# A minibinder for an SRPBCC family protein

The target is an SRPBCC family protein with this sequence: MIAFEGPEVILGISKEDLKSEVQDLANIGKLLPEGAVKDFSSKGDKCSFKVKGGVSIHLEKDSENLHENVLIRMRTIVPTPVKFSLEVVATETENGCKCNVRSDADLNPFTRMMVEPALKSLFEEMSEGMKKRFPI

Starting binder: GEKEKEFREFAKRFREAVDEGIKEKGLSEEEALKEFLKLMRKMLRSTREHYEAIEDPEKAREEKEKEEEFVKNPPDLDAESIARYFFFLFFN

In silico complex, binder last:
């Protein structure tokens, strides 16, 4: 298991309101700057997008046994050799919340080579998108 | 151009992944490359099966074409050939 963590950001939205926002996966798509991914799509509890280079990653919500500070967790569906989770985590602050995106990945050297640069880039982009959408 | 530069960066990472797999599992280079090809084929198959399951026949057909092309015209079994095949199939 390999852990990846995106930058922590301070947002001008409460933890409760952010939790409501991220439950609609279309809103997660809106956090992605143009060019961060290609062909983002969501329906119900599932979404997909192409990382740079055309590999399509399909994810679904994973709502069982979430820790209090995990606002949403998603896990990969396909391609089956590529296994990771994405979590949006947050703690309440006086005027909003403190938030980051993180992942636990079950990857071998090959799948890690495919995925690790893309995940690190994605988390930086999502952090920037959240700051722009929910400014202090 | 930019594509060749991106490929060279990918090829370096691919070489490193092959070397890591050899070290971790005690594989020969040939064995490690064959494992990668099996993984690549599993990626294509699982994605096609997913598109079939959600009834997206156009996307399923696109993935099936990649599967069939791999069977018909597989890369030579060396790191450079496989890295190039994978890069241009998946990373643009």
């Amino acid at each position: 298991m390999i852990a990846f963590e995106g930058p922590e950001v301070i947002l001008g939205i409460s933890k409760e309101d952010l939790k409501s926002e991220v439950q609609d996966l279309a809103n997660i798509g809106k956090l992605l700057p143009e060019g961060a991914v290609k062909d983002f799509s969501s329906k119900g509890d599932k979404c997909s997008f192409k990382v740079k280079g055309g590999v399509s990653i399909h994810l679904e919500k994973d709502s069982e046994n979430l820790h209090e500070n995990v606002l949403i967790r998603m896990r990969t569906i396909v391609p089956t050799p590529v296994k990771f989770s994405l979590e949006v985590v947050a703690t309440e602050t006086e005027n909003g919340c403190k938030c980051n995106v993180r992942s636990d990945a079950d990857l071998n050297p090959f799948t890690r080579m495919m995925v690790e640069p893309a995940l690190k880039s994605l988390f930086e982009e999502m952090s920037e998108g959240m700051k722009k959408r929910f400014p202090i | 151009g930019e594509k060749e530069k991106e490929f060279r960066e990918f090829a370096k990472r691919f070489r490193e992944a092959v070397d890591e797999g050899i070290k971790e599992k005690g594989l020969s280079e040939e064995e490690a490359l064959k494992e990668f090809l099996k993984l690549m084929r599993k990626m294509l198959r699982s994605t096609r099966e997913h598109y079939e399951a959600i009834e997206d026949p156009e996307k399923a057909r696109e993935e099936k074409e990649k599967e069939e092309e791999f069977v018909k015209n597989p890369p030579d079994l060396d790191a450079e050939s496989i890295a190039r095949y994978f890069f241009f199939l998946f990373f643009n």

All structures and binding effects described here are computed predictions, not measurements.

## The surface around target Phe110 and Met113

The first candidate makes the binder swaps Phe14→Gln + Ala17→Leu + Leu39→Ala. In the parent, meaning the best design so far, Phe14 and Ala17 cover target Phe110 and Met113, Ala17 also meets Pro109, and Leu39 touches target Pro81 and Thr111. Engineered into the parent, the swaps are predicted to loosen binding greatly. Gln14 and Leu17 both lose Phe110, and Ala39 only grazes its partners. Poorer burial of this hydrophobic patch is the likely cost.

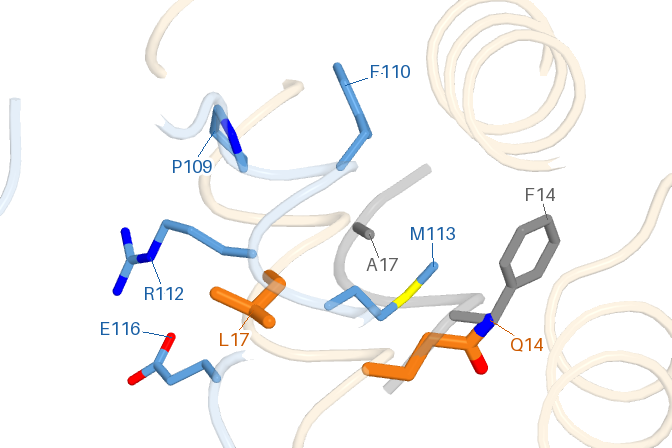
Ala17→Leu and Phe14→Gln near target Phe110, Arg112 and Met113, with old side chains gray, new ones orange and target residues blue. Dashes in these pictures mark polar contacts in a single prediction; the text goes by what most predictions agree on, which may be fewer bonds.

Arg13→Tyr + Leu39→Tyr + Phe90→Ser replaces residues lying against target Pro117, the Pro81/Thr111 pair and Val55, respectively. The combination likely disfavors complex formation strongly. Tyr39 hydrogen-bonds to target Asn108 and Ser90 to the target Gly53 backbone, but binder Phe14 and Ala17 leave target Phe110. The bulkier Tyr39 now reaches that ring and may displace helix 1.

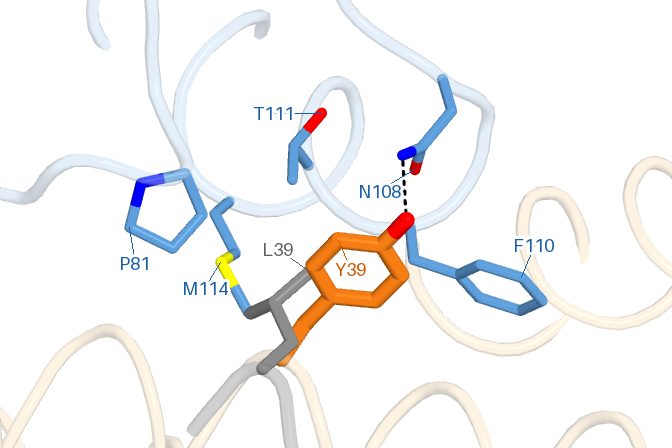
Leu39→Tyr among target Pro81, Asn108, Phe110, Thr111 and Met114.

Ala17→Ser + Ala32→Leu + Phe36→Ile alters the binder around target Phe110: Ala17 rests on it, Ala32 skims it, and Phe36 bridges it to target Met114. What the swaps do, in the model, is reduce binding sharply. Ser17 retains only target Met113, Ile36 loses Met114, and Leu32 finds no lasting partner. Serine is probably too polar here, and isoleucine may lack the ring's span.

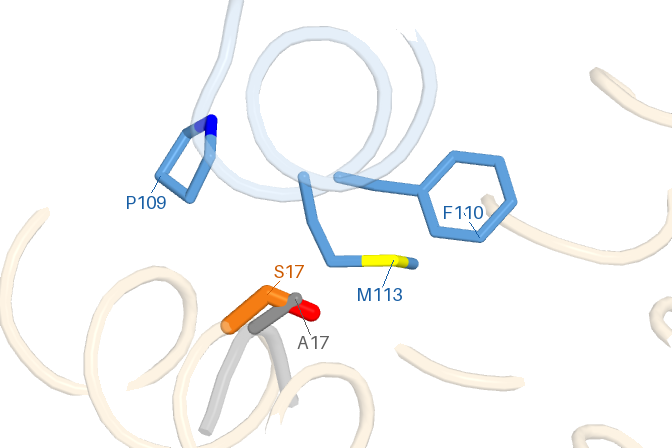
Ala17→Ser beside target Pro109, Phe110 and Met113.

## The target strands and the neighboring helical patch

In Arg13→Ile + Phe36→Met + His50→Phe, the outgoing Arg13 touches target Pro117, and Phe36 target Phe110 and Met114. Binder His50 hydrogen-bonds to target His58 and lies along Ile77 and Val78. This candidate's affinity probably sinks far below the parent's. Phe50 keeps those neighbors but cannot make the hydrogen bond. Met36 trades Met114 for Met113, and binder Ala17 and Val18 lose Phe110, so either site could be responsible.

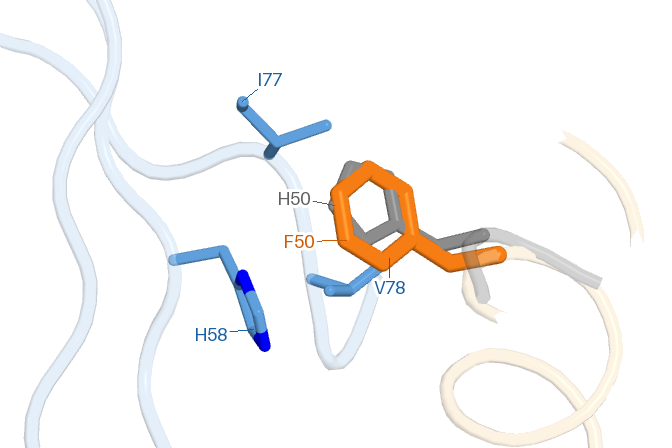
His50→Phe against target His58, Ile77 and Val78.

Glu20→Tyr + Glu24→Gln + Phe91→Tyr changes the rim, where Glu20 touches target Pro109, Glu24 brushes it, and Phe91 meets target Gly53. The candidate behaves as a compromised binder in the prediction. Both tyrosines keep the old partners, Gln24 makes no stable contact, and binder Ala17 loses target Met113. These small shifts do not clearly explain the decline.

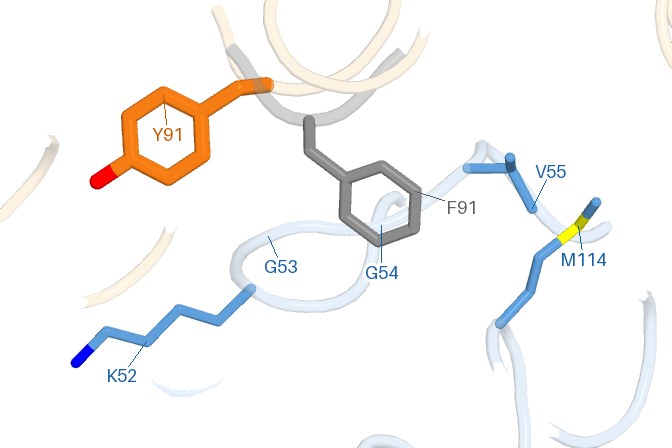
Phe91→Tyr near target Lys52, Gly53, Gly54 and Val55.

Next comes Glu6→Trp + Lys42→Phe + Tyr51→His. Glu6 has no regular partner, Lys42 touches target Pro81, and Tyr51 hydrogen-bonds to target His58. The computed result is a regression from the parent. Trp6 reaches target Lys52 and Phe42 adds target Thr80, but His51 hardly reaches His58, and binder His50 loses it too. The added packing apparently cannot repay the lost hydrogen bonds.

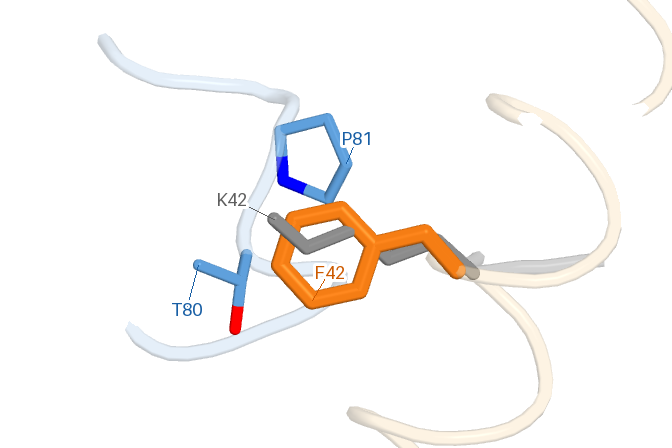
Lys42→Phe beside target Thr80 and Pro81.

Glu20→Trp + Phe36→Leu + His50→Ala replaces the binder's contacts with target Pro109, with Phe110 and Met114, and with His58, Ile77 and Val78, respectively. Built into the parent, these swaps loosen modelled binding severely. Trp20 spreads over target Asn108, Pro109 and Phe110, but Leu36 loses Met114 and Ala50 keeps only a touch on His58. Shrinking both rings probably leaves nonpolar target surface uncovered.

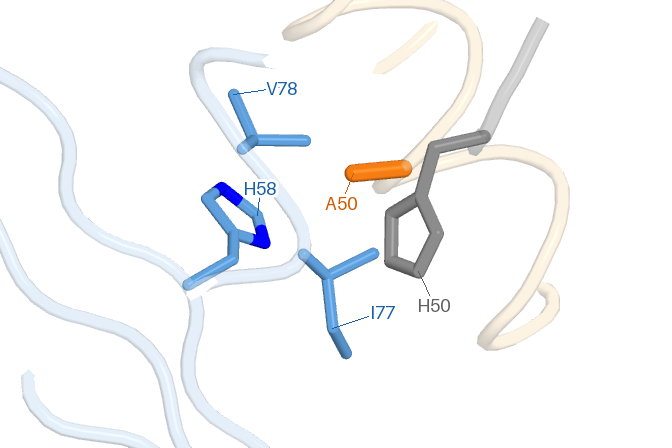
His50→Ala facing target His58, Ile77 and Val78.

Ser46→Gln + Tyr51→Asn + Phe90→Leu involves the Ser46 hydrogen bond to the target Thr80 backbone, the Tyr51 bond to target His58, and the Phe90 contact with target Val55. The set is expected to disfavor complex formation. Gln46 adds a bond to the Thr80 side chain, but Asn51 scarcely meets His58 and Leu90 disengages. The shorter side chains seem to lose more than glutamine gains.

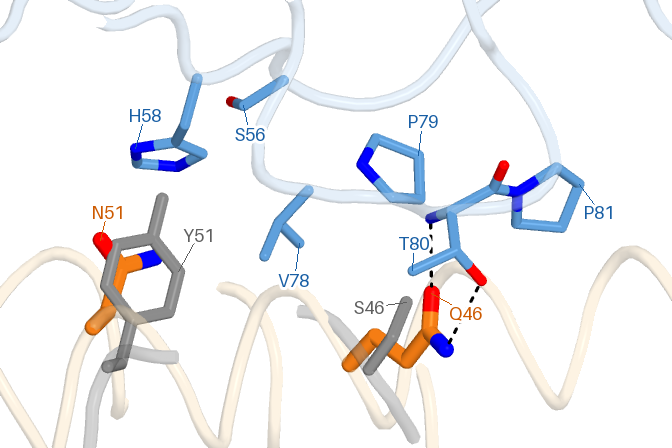
Ser46→Gln and Tyr51→Asn near target His58, Val78 and Thr80.

Leu39→Tyr + Met43→Leu + Ser46→Asn falls entirely on binder helix 2. Leu39 touches target Pro81 and Thr111, Met43 nestles among target Val55, Pro79, Pro81 and Met114, and Ser46 bonds to target Thr80. The predicted effect is to reduce binding drastically. No reliable bound arrangement emerges, so contacts cannot explain it, although reshaping successive helical turns may spoil a close fit.

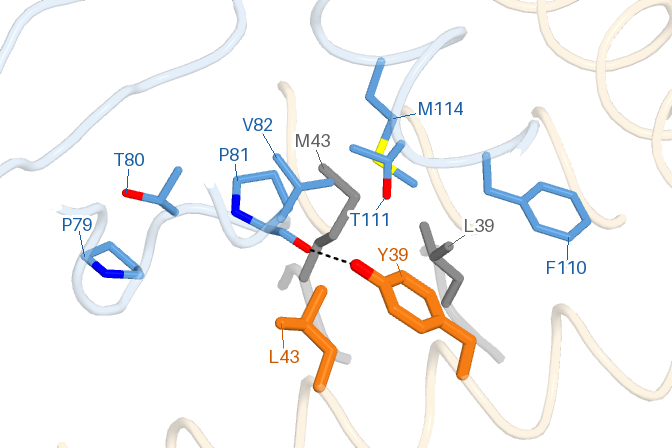
Leu39→Tyr and Met43→Leu near target Pro79, Pro81, Phe110 and Met114.

His50→Tyr + Phe90→Met + Phe91→Asn exchanges the histidine on target His58, Ile77 and Val78 and the phenylalanines on target Val55 and Gly53. Predicted affinity rises above the parent's, and this candidate becomes the new parent. Tyr50 gives up the His58 hydrogen bond but keeps the packing and extends to target Lys46. Met90 lies on target Gly54 and Val55, while Asn91 hydrogen-bonds to the Gly53 backbone. A longer ring plausibly covers the strands better, and an amide suits the accessible backbone of glycine, but no swap can be credited alone.

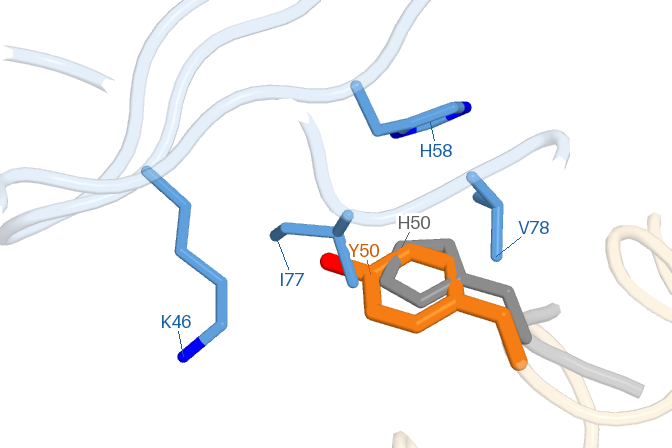
His50→Tyr against target Lys46, His58, Ile77 and Val78.

## The contact faces of binder helices 1 and 2

Phe14→Leu + Val18→Met + Ser46→Met alters Phe14 on target Phe110 and Met113, Val18 on Phe110, and Ser46 on target Thr80. Introduced into the parent, the swaps are predicted to loosen binding greatly. The binder cannot be placed with confidence, leaving the cause uncertain. One possibility is that methionine cannot replace the serine hydroxyl's bond to the Thr80 backbone.

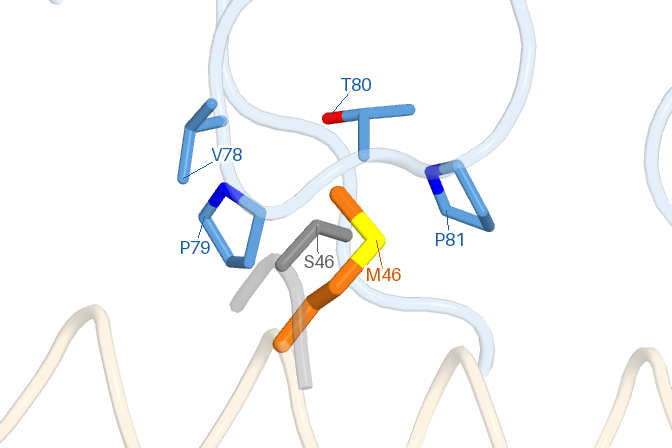
Ser46→Met beside target Val78, Pro79, Thr80 and Pro81.

Phe14→Leu + Met43→Ile + Pro57→Ala revisits the ring on target Phe110 and Met113. Met43 sits among target Val55, Pro79, Pro81 and Met114, and Pro57 has no lasting contact. The trio likely leaves complex formation unaffected, and the parent stays. Leu14 keeps both partners, Ile43 loses only Val55, and binder Glu6 and Glu20 form salt bridges with target Lys38 and Arg112. Conservative hydrophobic swaps appear tolerable at 14 and 43, which points toward the methionines as the previous candidate's problem.

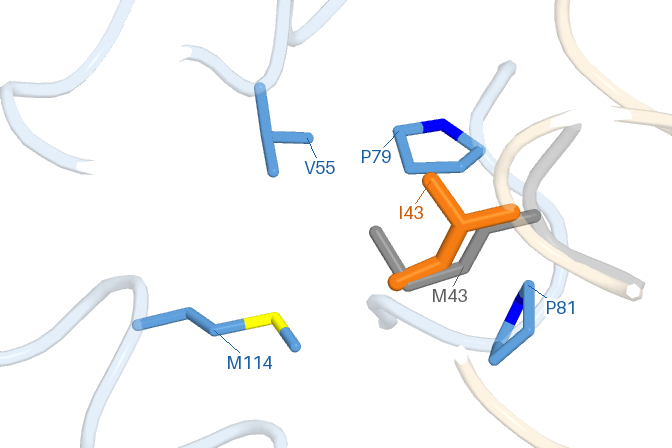
Met43→Ile among target Val55, Pro79, Pro81 and Met114.

In Phe10→Leu + Thr47→Phe + Tyr50→Thr, the original Phe10 touches target Met113, Thr47 skims target Val78 and Pro79, and Tyr50 spans target Lys46, His58, Ile77 and Val78. The candidate is modelled as a severely compromised binder. Phe47 gains packing on the strands, but Leu10 nearly loses Met113, Thr50 holds only Val78, and binder Tyr51 no longer bonds to His58. A ring at 47 seems a poor substitute for those removed.

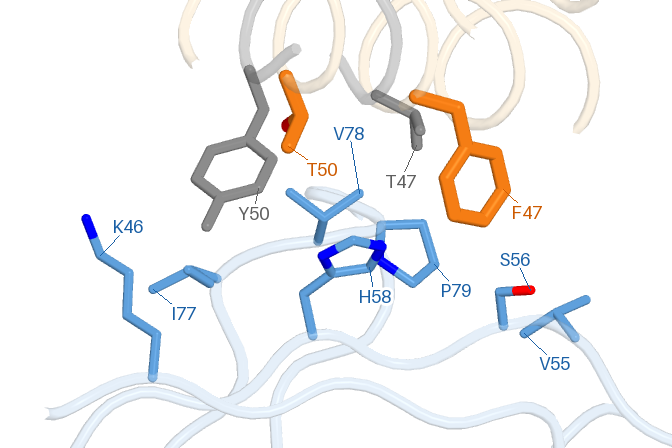
Thr47→Phe and Tyr50→Thr near target Val55, His58, Val78 and Pro79.

Phe10→Met + Ala17→Arg + Tyr51→Gln replaces Phe10 on target Met113, Ala17 against target Pro109, Phe110 and Met113, and Tyr51 bonded to target His58. The prediction is a large regression from the parent. There is no dependable pose to inspect. Arginine may be too large and polar for the alanine's niche, consistent with the earlier leucine and serine candidates.

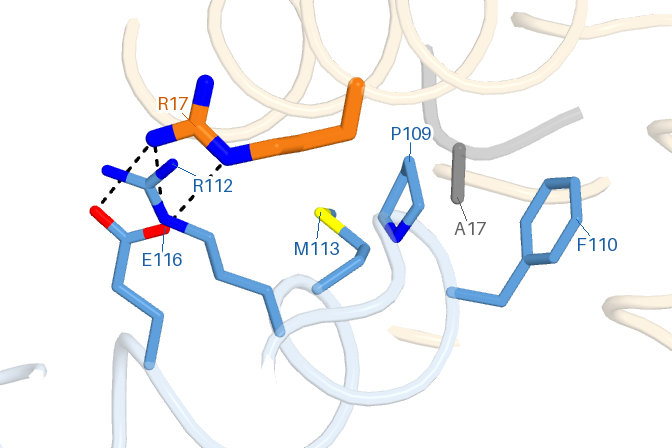
Ala17→Arg near target Pro109, Phe110, Arg112 and Met113.

## Around target Lys52 to Val55 and Met113

Tyr50→Lys + Met90→Phe + Asn91→Phe restores the starting phenylalanines at positions touching target Gly53 to Val55, and replaces the ring on target Lys46, His58, Ile77 and Val78. Affinity is expected to sink far below the parent's. Lys50 meets target His58 and Pro79 but leaves Ile77 and Val78, Phe90 makes only glancing contact, and Phe91 lacks the backbone bond. Lysine probably covers the strands poorly, though the reversions may share the blame.

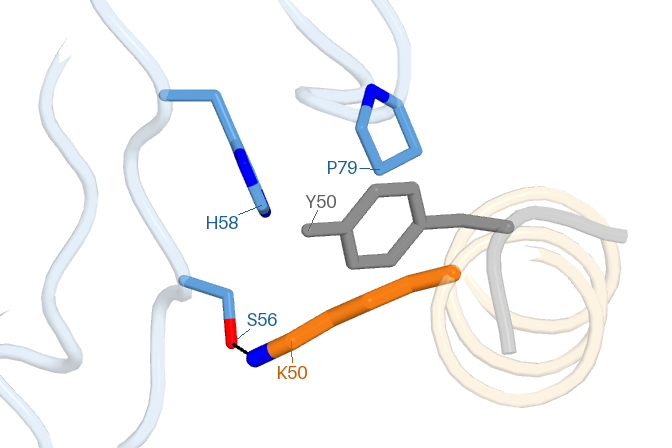
Tyr50→Lys near target Ser56, His58 and Pro79, with the old binder overlaid on the new pose.

Arg13→Met + Glu20→Arg + Tyr51→Arg redistributes charge. In this parent, Arg13 hydrogen-bonds to the target Met113 backbone and touches Pro117, Glu20 rests on target Pro109, and Tyr51 bonds to target His58. The candidate behaves as a weaker binder in the model. Arg20 takes over the Met113 bond, Met13 and Arg51 make only faint contacts, and binder Phe14 loses target Phe110 and Met113. Helix 1 appears to slide out of its hydrophobic seat.

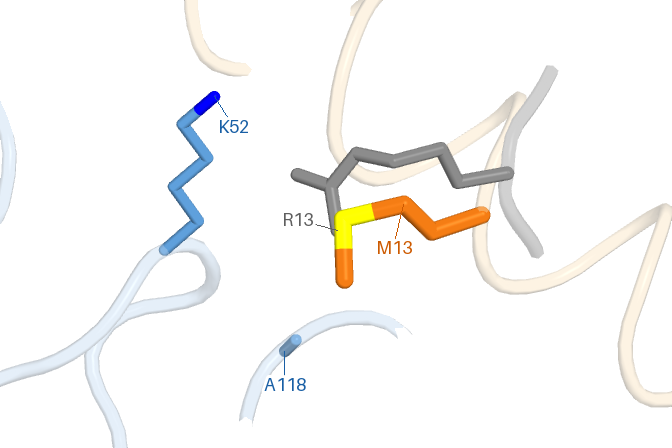
Arg13→Met near target Lys52 and Ala118, with the old binder overlaid on the new pose.

Phe10→Tyr + Gly21→Thr + Met43→Ile changes Phe10 on target Met113, Gly21 just within reach of target Pro109, and Met43 among target Val55, Pro79, Pro81 and Met114. The computed result is an improvement on the parent, and all three swaps carry forward. Tyr10 keeps Met113 and adds target Lys52 and Gly53, Thr21 reaches target Phe110, and Ile43 retains methionine's partners. Binder Phe86 and Met90 lose target Val55, and Phe86 also loses Met114. Wider coverage by helix 1 plausibly outweighs those losses, although the individual contributions are unresolved.

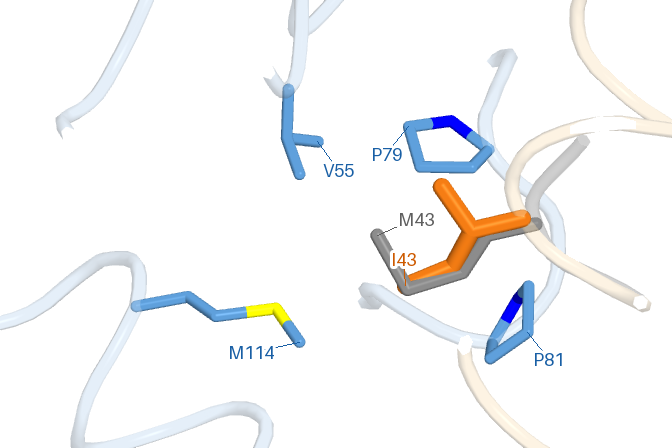
Met43→Ile facing target Val55, Pro79, Pro81 and Met114.

In Lys3→Arg + Glu6→Asp + Phe14→Leu, the outgoing Lys3 lies near the like charge of target Lys38, Glu6 forms a salt bridge with target Lys52, and Phe14 covers target Phe110 and Met113. Engineered into the parent, the swaps preserve predicted binding and are not adopted. Arg3 has no persistent contact, while Asp6 and Leu14 keep their predecessors' partners. Conserving charge and hydrophobicity likely explains the level result.

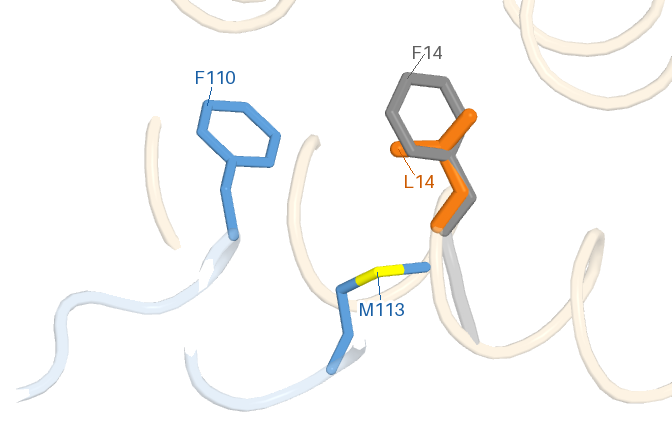
Phe14→Leu against target Phe110 and Met113.

## The whole interface

The best design combines His50→Tyr + Phe90→Met + Phe91→Asn with Phe10→Tyr + Gly21→Thr + Met43→Ile. It is predicted to bind better than the starting design, with a confidently modelled interface.

Final binder: GEKEKEFREYAKRFREAVDETIKEKGLSEEEALKEFLKLMRKILRSTREYYEAIEDPEKAREEKEKEEEFVKNPPDLDAESIARYFFFLMNN

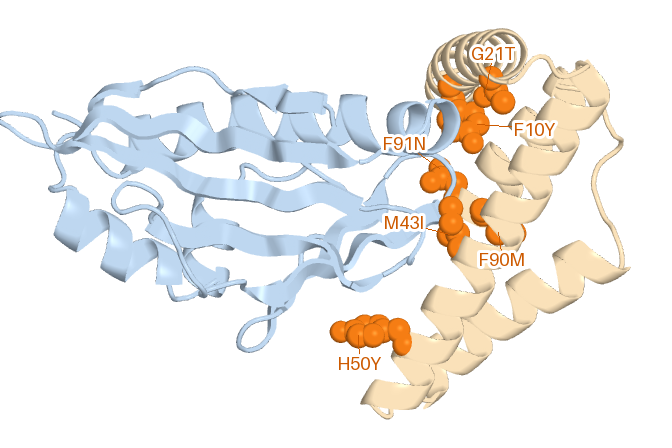
The final complex, with the target pale blue, the binder pale orange and side chains that differ from the start as orange spheres.

Because the swaps come in groups, preferences at single positions are inferences. On the target's helical patch, the predictions favor a hydrophobic enclosure of Phe110, Met113 and Met114. The binder supplies it with a small Ala17, an aromatic Phe36, aliphatic Val18 and Leu39, and phenylalanine or leucine at 14. Binder Tyr10 and Thr21 extend this cover, while Arg13 bonds to the target backbone and an acid at 6 pairs with target Lys52.

On the target's strands, the predictions favor isoleucine or methionine at binder position 43, a compact Ser46 bonded to target Thr80, a broad Tyr50 over target Ile77 and Val78, and Tyr51 bonded to target His58. Binder Met90 and Asn91 arrive with an improvement but are not among the final model's main contacts.

The predictions argue against enlarging or polarizing binder position 17, removing the rings at 36, 50 or 51, and resizing 39 or 46. Extra contacts elsewhere do not appear to compensate when the binder loosens its hold on target Phe110 or His58.